The binder covers a mostly helical surface of an NYN domain-containing protein from Rhodobacterales, formed by two helical segments, the loops leading into them and a nearby strand. The target sequence may represent one domain of the protein. All structures and binding outcomes described here are computed, and none comes from an assay.

Target: MNKASQKGFGLRVADRTVLMIDGASTAAASRAVGWTLDFKKLRKVVQEQTHLVRARYFSLAASKIEDGEDGAERALKGLLDFLAYNGFVVDTRFVRPYDDGSGRTRLRGSMAVSIALKLVSDSPRIDHILLFTGDGSLAPAVEEAQRIGARVTVVGTMKGDNVSDGLRRQADFFVELDDLRDQIERERT

Starting design, a 64-residue minibinder: MSERYKEMEKAIDRLLDAKTKEEFNKYKAEIREEFGHLGQIMLALVKEKYGKEMIEKGLFDFDD

Modelled complex:
């Protein structure tokens, strides 16, 4: 039986903690709650409360060359560069954007496999994984990380069905993103 | 170990690109054989994320 939702991150000073951010899922959650995360502030808040061993950000990126259609692609590239300069290990898969006429999701357009592999590979000697995602396909990898010895906290939002029930049930704790606003919201300039 | 994970990603990509049930089953078996327990976890992920789509394409059968 999964534990009830947890207030705050549940960080312990002595825990060795890994922060993992599913870029696409977290962006969707951010839209659903109506505010934008500051990932530098997030990393700092986590680092201040626990032994942060590693911070990972997982993103698809356009293998864009041809078009210069570009506002969203440029913004994403800027974000990934910013994250790399600010203490994140950025894992990127480059994909060719395309529309197959049906609007269906491409089979290879996901970071889920990459995230799952790191969940498993990081878990030895890690006490806690703080995982920003709503993707229920990760539940088997979360279970394996737990079997190896890590607690897993999933951070996401219930708004707009942005987190899978199966994922929440698998996690040791779930944290609602909207409850973190005061700590990690990006300030407007 | 970075190279082993890249090989896993390529193997999953081949599985998802399979055009026939025979190719799908072949690639699934190769993942199980080459990657062992890790392969099983990744195949469970594929089932959760893509299972409906694979069944609709006639590439079903995750019951190994």
């Amino acid at each position: 039986m999964n534990k009830a939702s947890q207030k705050g991150f549940g960080l312990r000073v002595a825990d060795r903690t890994v922060l993992m951010i599913d870029g696409a899922s977290t962006a969707a959650a951010s839209r659903a709650v109506g505010w934008t995360l500051d990932f530098k502030k997030l990393r700092k808040v986590v680092q201040e409360q626990t032994h942060l061993v590693r911070a990972r950000y997982f993103s698809l990126a356009a293998s864009k060359i041809e078009d210069g259609e570009d506002g969203a692609e440029r913004a994403l590239k800027g974000l990934l560069d910013f994250l790399a300069y600010n203490g994140f290990v950025v894992d990127t898969r480059f994909v060719r954007p395309y529309d197959d006429g049906s609007g269906r999701t491409r089979l290879r357009g996901s970071m889920a496999v990459s995230i799952a592999l790191k969940l498993v590979s990081d878990s030895p000697r890690i006490d806690h994984i703080l995982l920003f995602t709503g993707d229920g396909s990760l539940a088997p990898a979360v279970e394996e990380a737990q079997r190896i010895g890590a607690r897993v906290t999933v951070v996401g939002t219930m708004k707009g069905d942005n987190v899978s029930d199966g994922l929440r049930r698998q996690a040791d704790f779930f944290v609602e993103l909207d409850d973190l606003r005061d700590q990690i919201e990006r300030e407007r300039t | 170990m970075s190279e082993r994970y890249k090989e896993m990603e390529k193997a999953i990509d081949r599985l998802l690109d399979a055009k026939t049930k025979e190719e799908f089953n072949k690639y699934k078996a190769e993942i199980r054989e080459e990657f062992g327990h890790l392969g099983q976890i990744m195949l469970a992920l594929v089932k959760e994320k893509y299972g409906k789509e694979m069944i609709e394409k006639g590439l079903f059968d995750f019951d190994d």

From binder helix 1, Tyr5, Met8 and Ile12 lie against target Ser121, Leu117 and Val113. Binder Glu9 hydrogen-bonds to Ser114, while Asp13 and Asp17 form salt bridges with target Arg93 and Arg108. Binder helix 3 runs from His37, at target Glu144, to Lys49, at target Asp135. Each mutant is built on and compared with the reference, the best design up to that point. Mutated residues always belong to the binder, and their contact partners to the target.

Relative to the starting design, Tyr50Asn gives a poorer predicted binder. Tyr50, on helix 3, only grazes target Ser110, and Asn50 has no persistent partner. So faint a contact hardly explains the loss, although asparagine's low helix propensity may contribute.

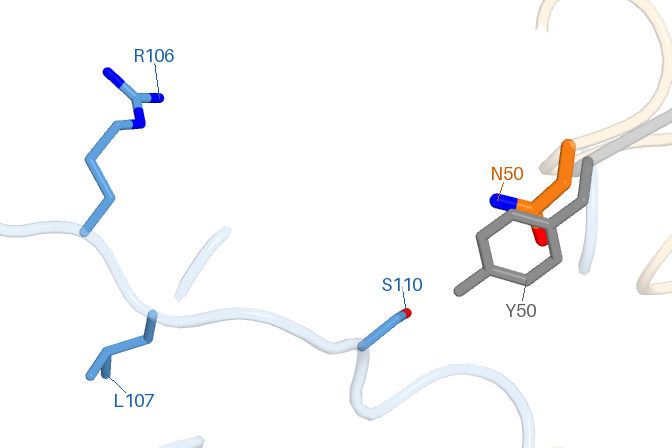
Tyr50Asn near target Arg106, Leu107 and Ser110, with the old side chain in gray, the new one in orange and target residues in blue. Throughout, dashed lines are the polar contacts of just the one model drawn; the discussion ignores those that don't recur across predictions.

The next mutant combines Asp13Asn, Leu45Asn and Glu53Thr, and its predicted hold is far looser. No reliable binding pose emerges. In the reference, Asp13 pairs with Arg93, Leu45 sits against Ala112, Val113 and Ser137, and Glu53 makes no lasting contact. Removing a paired charge and placing an amide in a largely nonpolar site could both be costly, but the effects cannot be separated.

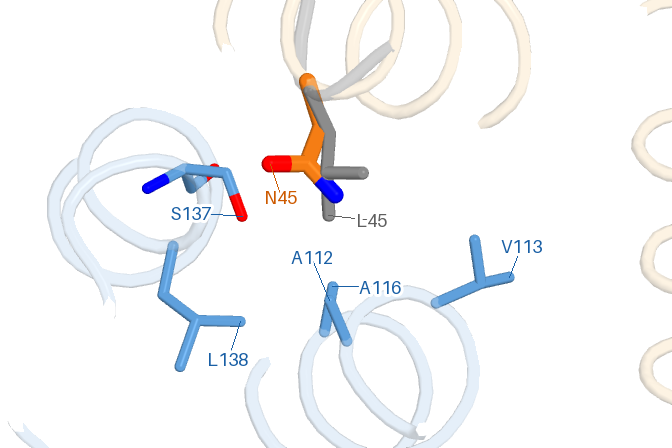
Leu45Asn, laid onto the earlier design's pose, with target Ala112, Val113, Ala116 and Ser137.

Following Ile41Val, predicted binding is essentially unaltered. Ile41, on helix 3, contacts Pro140, Ala141 and Glu144. The shorter valine gives up Ala141, while neighboring binder Met42 picks up Val113. The extra methyl group of isoleucine appears dispensable, and the reference stays as it is.

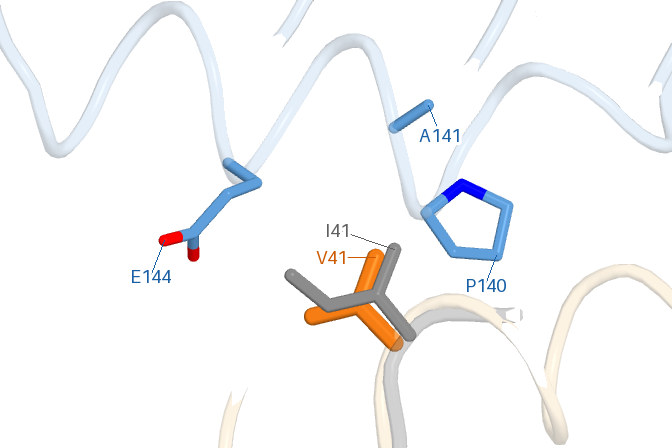
Ile41Val with target Pro140, Ala141 and Glu144.

Glu48Leu makes a better predicted binder than the reference. Glu48, on helix 3, rests against Ser137 without forming a salt bridge. Leucine keeps that contact and also reaches Pro140, whose nonpolar ring probably suits a hydrocarbon side chain better than a carboxylate. This mutant becomes the reference.

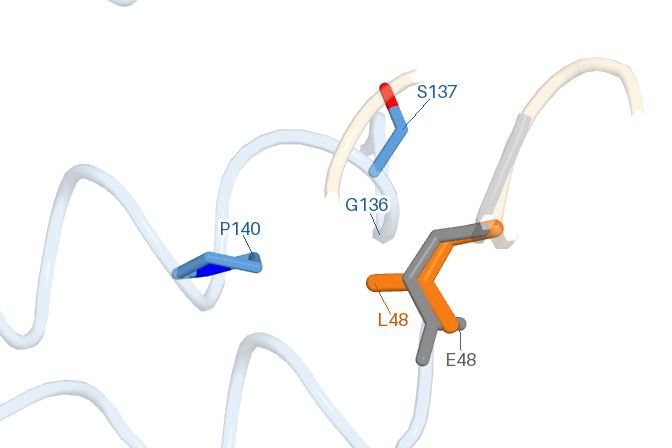
Glu48Leu with target Gly136, Ser137 and Pro140.

With His37Asp and Lys49Glu together, the modelled hold is much looser. Asp37 loses the histidine's hydrogen bond to Glu144. Lys49 lies along Ser110, Ala112 and Ser137 and pairs with Asp135, whereas Glu49, in a shifted pose, pairs with Arg93 and hydrogen-bonds to Ser110 and the backbone of Ala112 and Val113. Binder Tyr5 and Met8 leave Leu117, and Glu9 releases Ser114. Each mutation puts an acid where the binder faces a target acid, so repulsion plausibly drives the rearrangement, for which the new bonds evidently do not compensate.

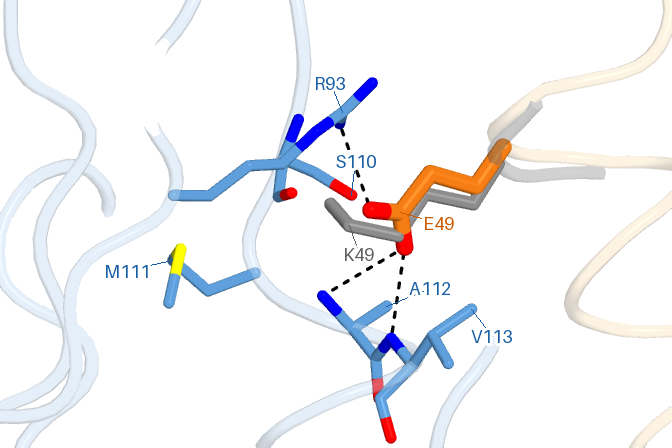
Lys49Glu, with the old binder laid onto the new pose, beside target Arg93, Ser110, Ala112 and Val113.

Predicted binding is about the same after Ala44Asn. Both side chains touch Pro140 from helix 3, and the amide finds no additional partner. The position seems to tolerate a somewhat larger, polar residue without benefiting from it, and Ala44 is retained.

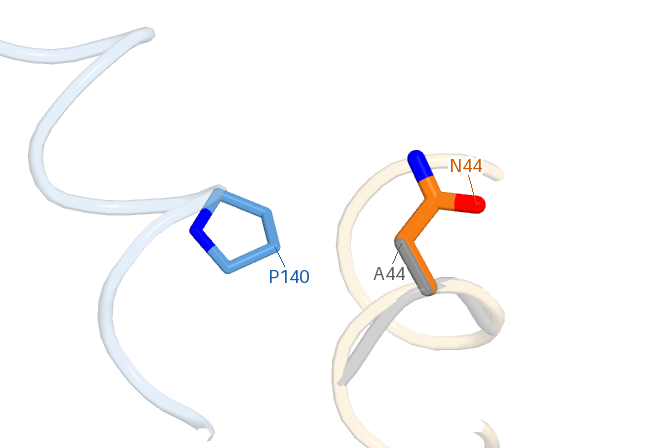
Ala44Asn with target Pro140.

Relative to the reference, Leu48Gln yields a poorer predicted binder. Like the original glutamate, glutamine touches Ser137 but not Pro140. Because glutamine is neutral, the advantage of leucine probably comes from nonpolar packing on the proline rather than simply from removing a charge.

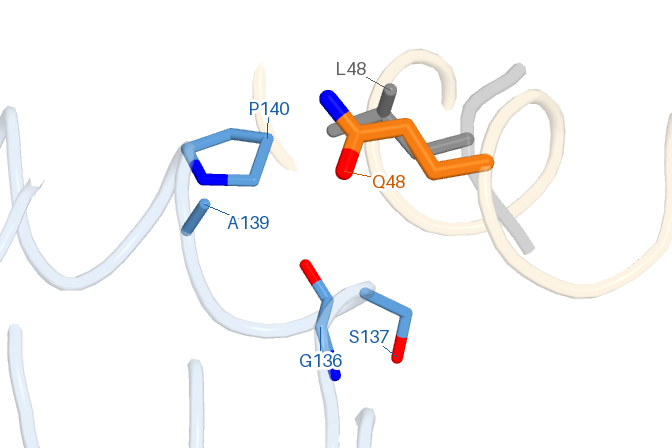
Leu48Gln with target Gly136, Ser137, Ala139 and Pro140.

Glu9Asp, Leu48Thr and Lys49Asn are introduced together, and the predicted hold is far looser. Asp9 touches Leu117 instead of bonding to Ser114, and Thr48 keeps Ser137 but loses Pro140. Asn49 hydrogen-bonds to Ser110 and Ser137 but cannot replace the salt bridge to Asp135. The pose also shifts, taking binder Tyr5 and Leu38 off Leu117. All three side chains are shortened, and no single one can be assigned the loss.

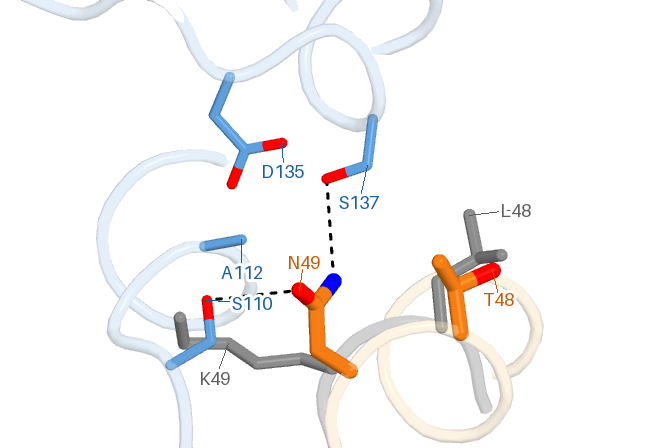
Lys49Asn and Leu48Thr, with the old binder laid onto the new pose, beside target Ser110, Ala112, Asp135 and Ser137.

Following Glu9Asp and Leu45Met, predicted binding is greatly reduced. Asp9 trades the Ser114 hydrogen bond for a salt bridge with Arg93. Met45 keeps Ala112 and Ser137, loses Val113 and extends to Ala116 and Pro140. The added contacts do not amount to a better fit, and this mutant alone cannot show which mutation is responsible.

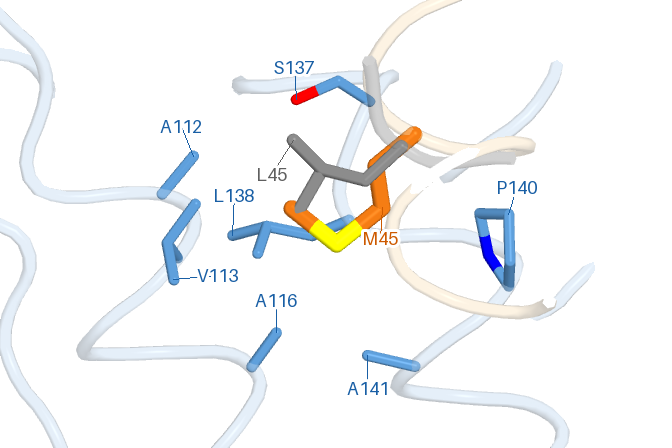
Leu45Met with target Ala112, Val113, Ala116, Ser137 and Pro140.

Leu45Met by itself makes a poorer predicted binder than the reference. Methionine preserves the leucine's contacts with Ala112, Val113 and Ser137 and adds Ala116, so lost contacts are not the explanation. A long, flexible chain may be costly to confine between the target helices. The drop is smaller than in the preceding mutant, which suggests that Glu9Asp adds a penalty of its own there.

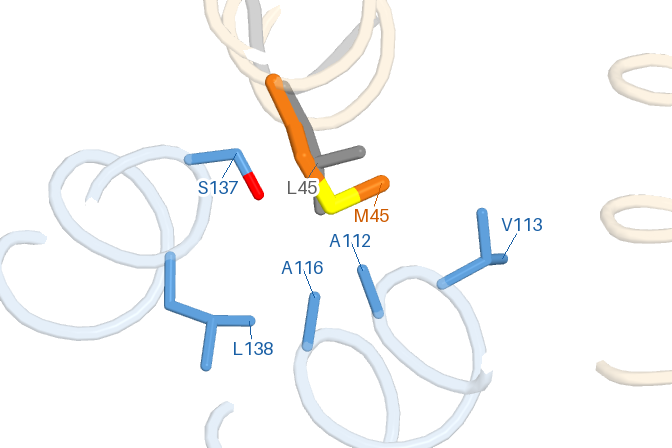
Leu45Met with target Ala112, Val113, Ala116, Ser137 and Leu138.

The mutation Tyr50Ile loosens the predicted hold. Isoleucine loses the tyrosine's faint contact with Ser110, and adjacent binder Lys49 slips off Ala112. Since polar asparagine and aliphatic isoleucine both fall short, the aromatic ring may be what matters, perhaps by supporting this part of helix 3.

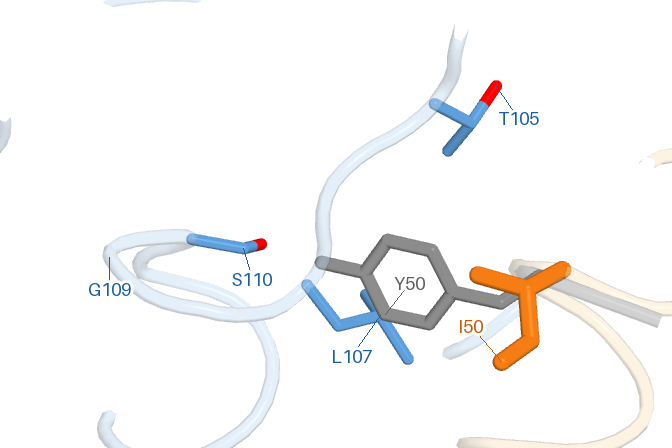
Tyr50Ile near target Thr105, Leu107, Gly109 and Ser110.

After Lys49Gln, predicted binding is sharply reduced. Glutamine hydrogen-bonds to Ser110 and still touches Ser137, but the Ala112 contact and the Asp135 salt bridge are gone. With no other mutation present, the result points to the lysine's reach and positive charge, for which a neutral hydrogen bond seems a poor substitute.

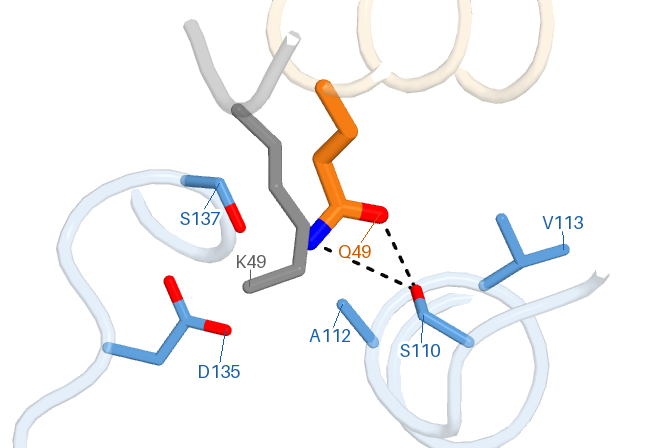
Lys49Gln with target Ser110, Ala112, Asp135 and Ser137.

Relative to the reference, Ile41Val with Leu45Val gives a better predicted binder. Val41 keeps Glu144 but releases Pro140 and Ala141. Val45 contacts Ala116 and Pro140 in place of Ala112, Val113 and Ser137. Elsewhere, binder Met42 gains Val113 and Glu9 pairs with Arg93, while Tyr5 and Leu38 lose Leu117. Ile41Val alone made little difference on the starting design, so the gain probably comes from Val45 or from the pair, whose compact side chains may let helix 3 seat more comfortably. Both mutations enter the reference.

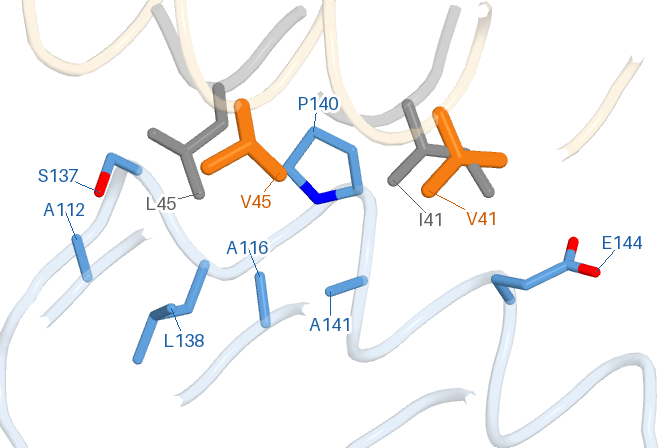
Leu45Val and Ile41Val with target Ala112, Ala116, Ser137, Pro140, Ala141 and Glu144.

When Val46Ile is paired with Lys49Phe, the computed hold is much looser. Ile46 firms up a marginal contact with Val113. Phe49 covers Ser110, Ala112 and Ser137 but offers no charge to Asp135. The mutations are not separated, but the result agrees with Lys49Gln and suggests that extra packing cannot replace the salt bridge.

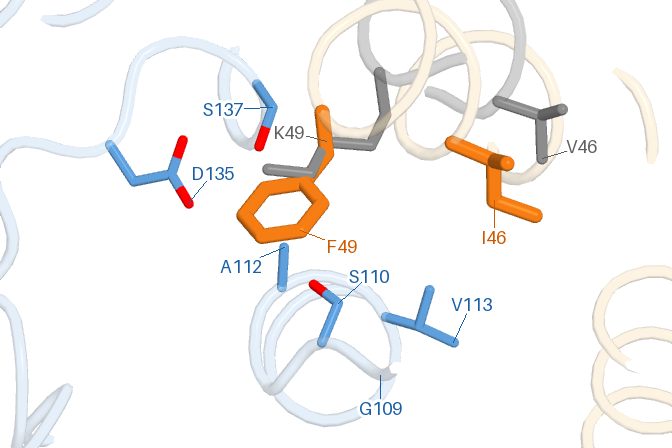
Lys49Phe and Val46Ile with target Ser110, Ala112, Val113, Asp135 and Ser137.

Following Met8Leu, Tyr50Phe and Met54Leu, predicted binding is enhanced. Leu8 contacts Leu117 as methionine does, Phe50 settles against Ser110 where tyrosine only grazes it, and residue 54 has no persistent target partner in either form. Keeping the ring without its hydroxyl may improve the fit, and leucines are less flexible than methionines, but the contacts change little and no one mutation can be credited. All three are carried forward.

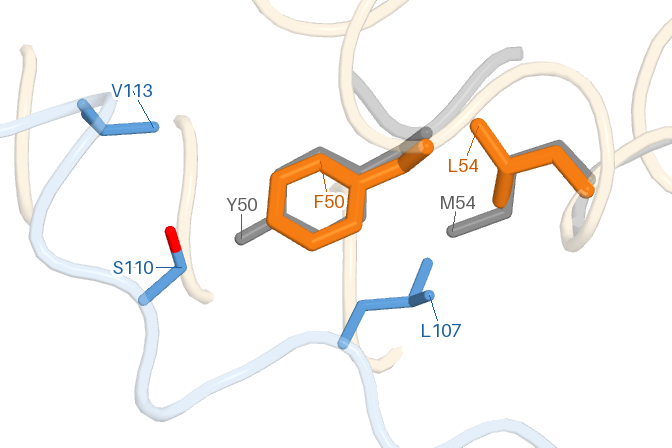
Tyr50Phe and Met54Leu near target Leu107, Ser110 and Val113.

Val45Tyr makes a far poorer predicted binder than the reference. Valine fits against Ala116 and Pro140, whereas the tyrosine mutant cannot be placed on the target with confidence. A bulky phenol ring is probably too large for this site, consistent with the milder penalty for methionine.

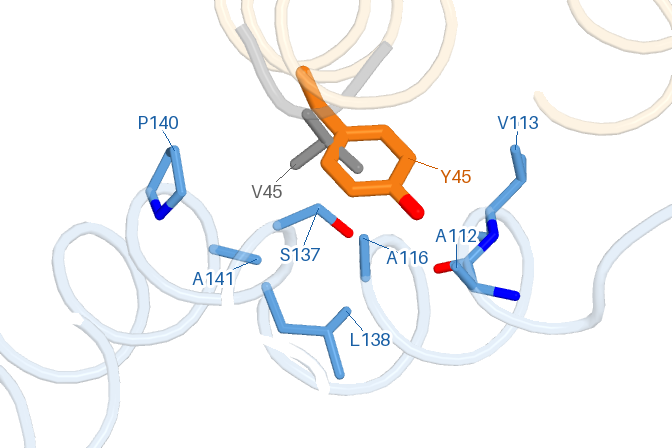
Val45Tyr with target Ala112, Val113, Ala116, Ser137 and Pro140.

Combining Asp13Pro with Leu48Ala loosens the predicted hold. Pro13 forfeits the Arg93 salt bridge and may distort helix 1, while Ala48 touches Ser137 but no longer reaches Pro140. Binder Glu9 also loses Ser114, and Phe50 loses Ser110. Either mutation could account for the decline, and neither is kept.

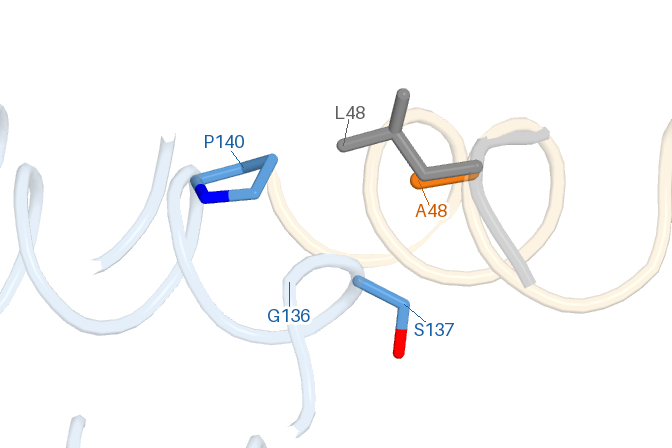
Leu48Ala with target Gly136, Ser137 and Pro140.

The best design overall carries Met8Leu, Ile41Val, Leu45Val, Glu48Leu, Tyr50Phe and Met54Leu. It is predicted to bind far better than the starting design, and its interface is modelled with confidence.

Final design: MSERYKELEKAIDRLLDAKTKEEFNKYKAEIREEFGHLGQVMLAVVKLKFGKELIEKGLFDFDD

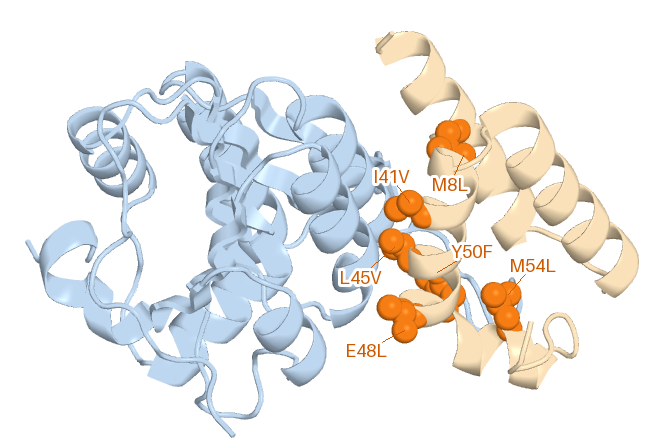
The whole final complex, with the target in pale blue, the binder in pale orange and the side chains that differ from the start as orange spheres.

Against this target, the predictions favor a closely fitted nonpolar center bordered by complementary polar groups. Binder position 45 does best with a compact aliphatic residue, here valine alongside Val41, facing target Ala116 and Pro140. Position 48 favors a nonpolar side chain long enough to reach Pro140, such as leucine. Position 49 favors lysine paired with Asp135, as every mutant replacing it is predicted to bind far worse, and position 50 favors an aromatic ring near Ser110. Position 41 accepts isoleucine or valine, and position 44 alanine or asparagine.

Binder Leu8, Ile12, Leu38 and Met42 complete the nonpolar cover over target Val113, Ala116, Leu117 and Val120. The polar links from Glu9 to Ser114, Asp13 to Arg93 and His37 to Glu144 appear worth keeping, although these residues are mutated only in combination with others. The predictions disfavor long or bulky residues at 45, and probably polar ones too, as well as polar or short residues at 48, loss of the charge at 49, loss of the ring at 50, and acidic side chains facing target Asp135 or Glu144.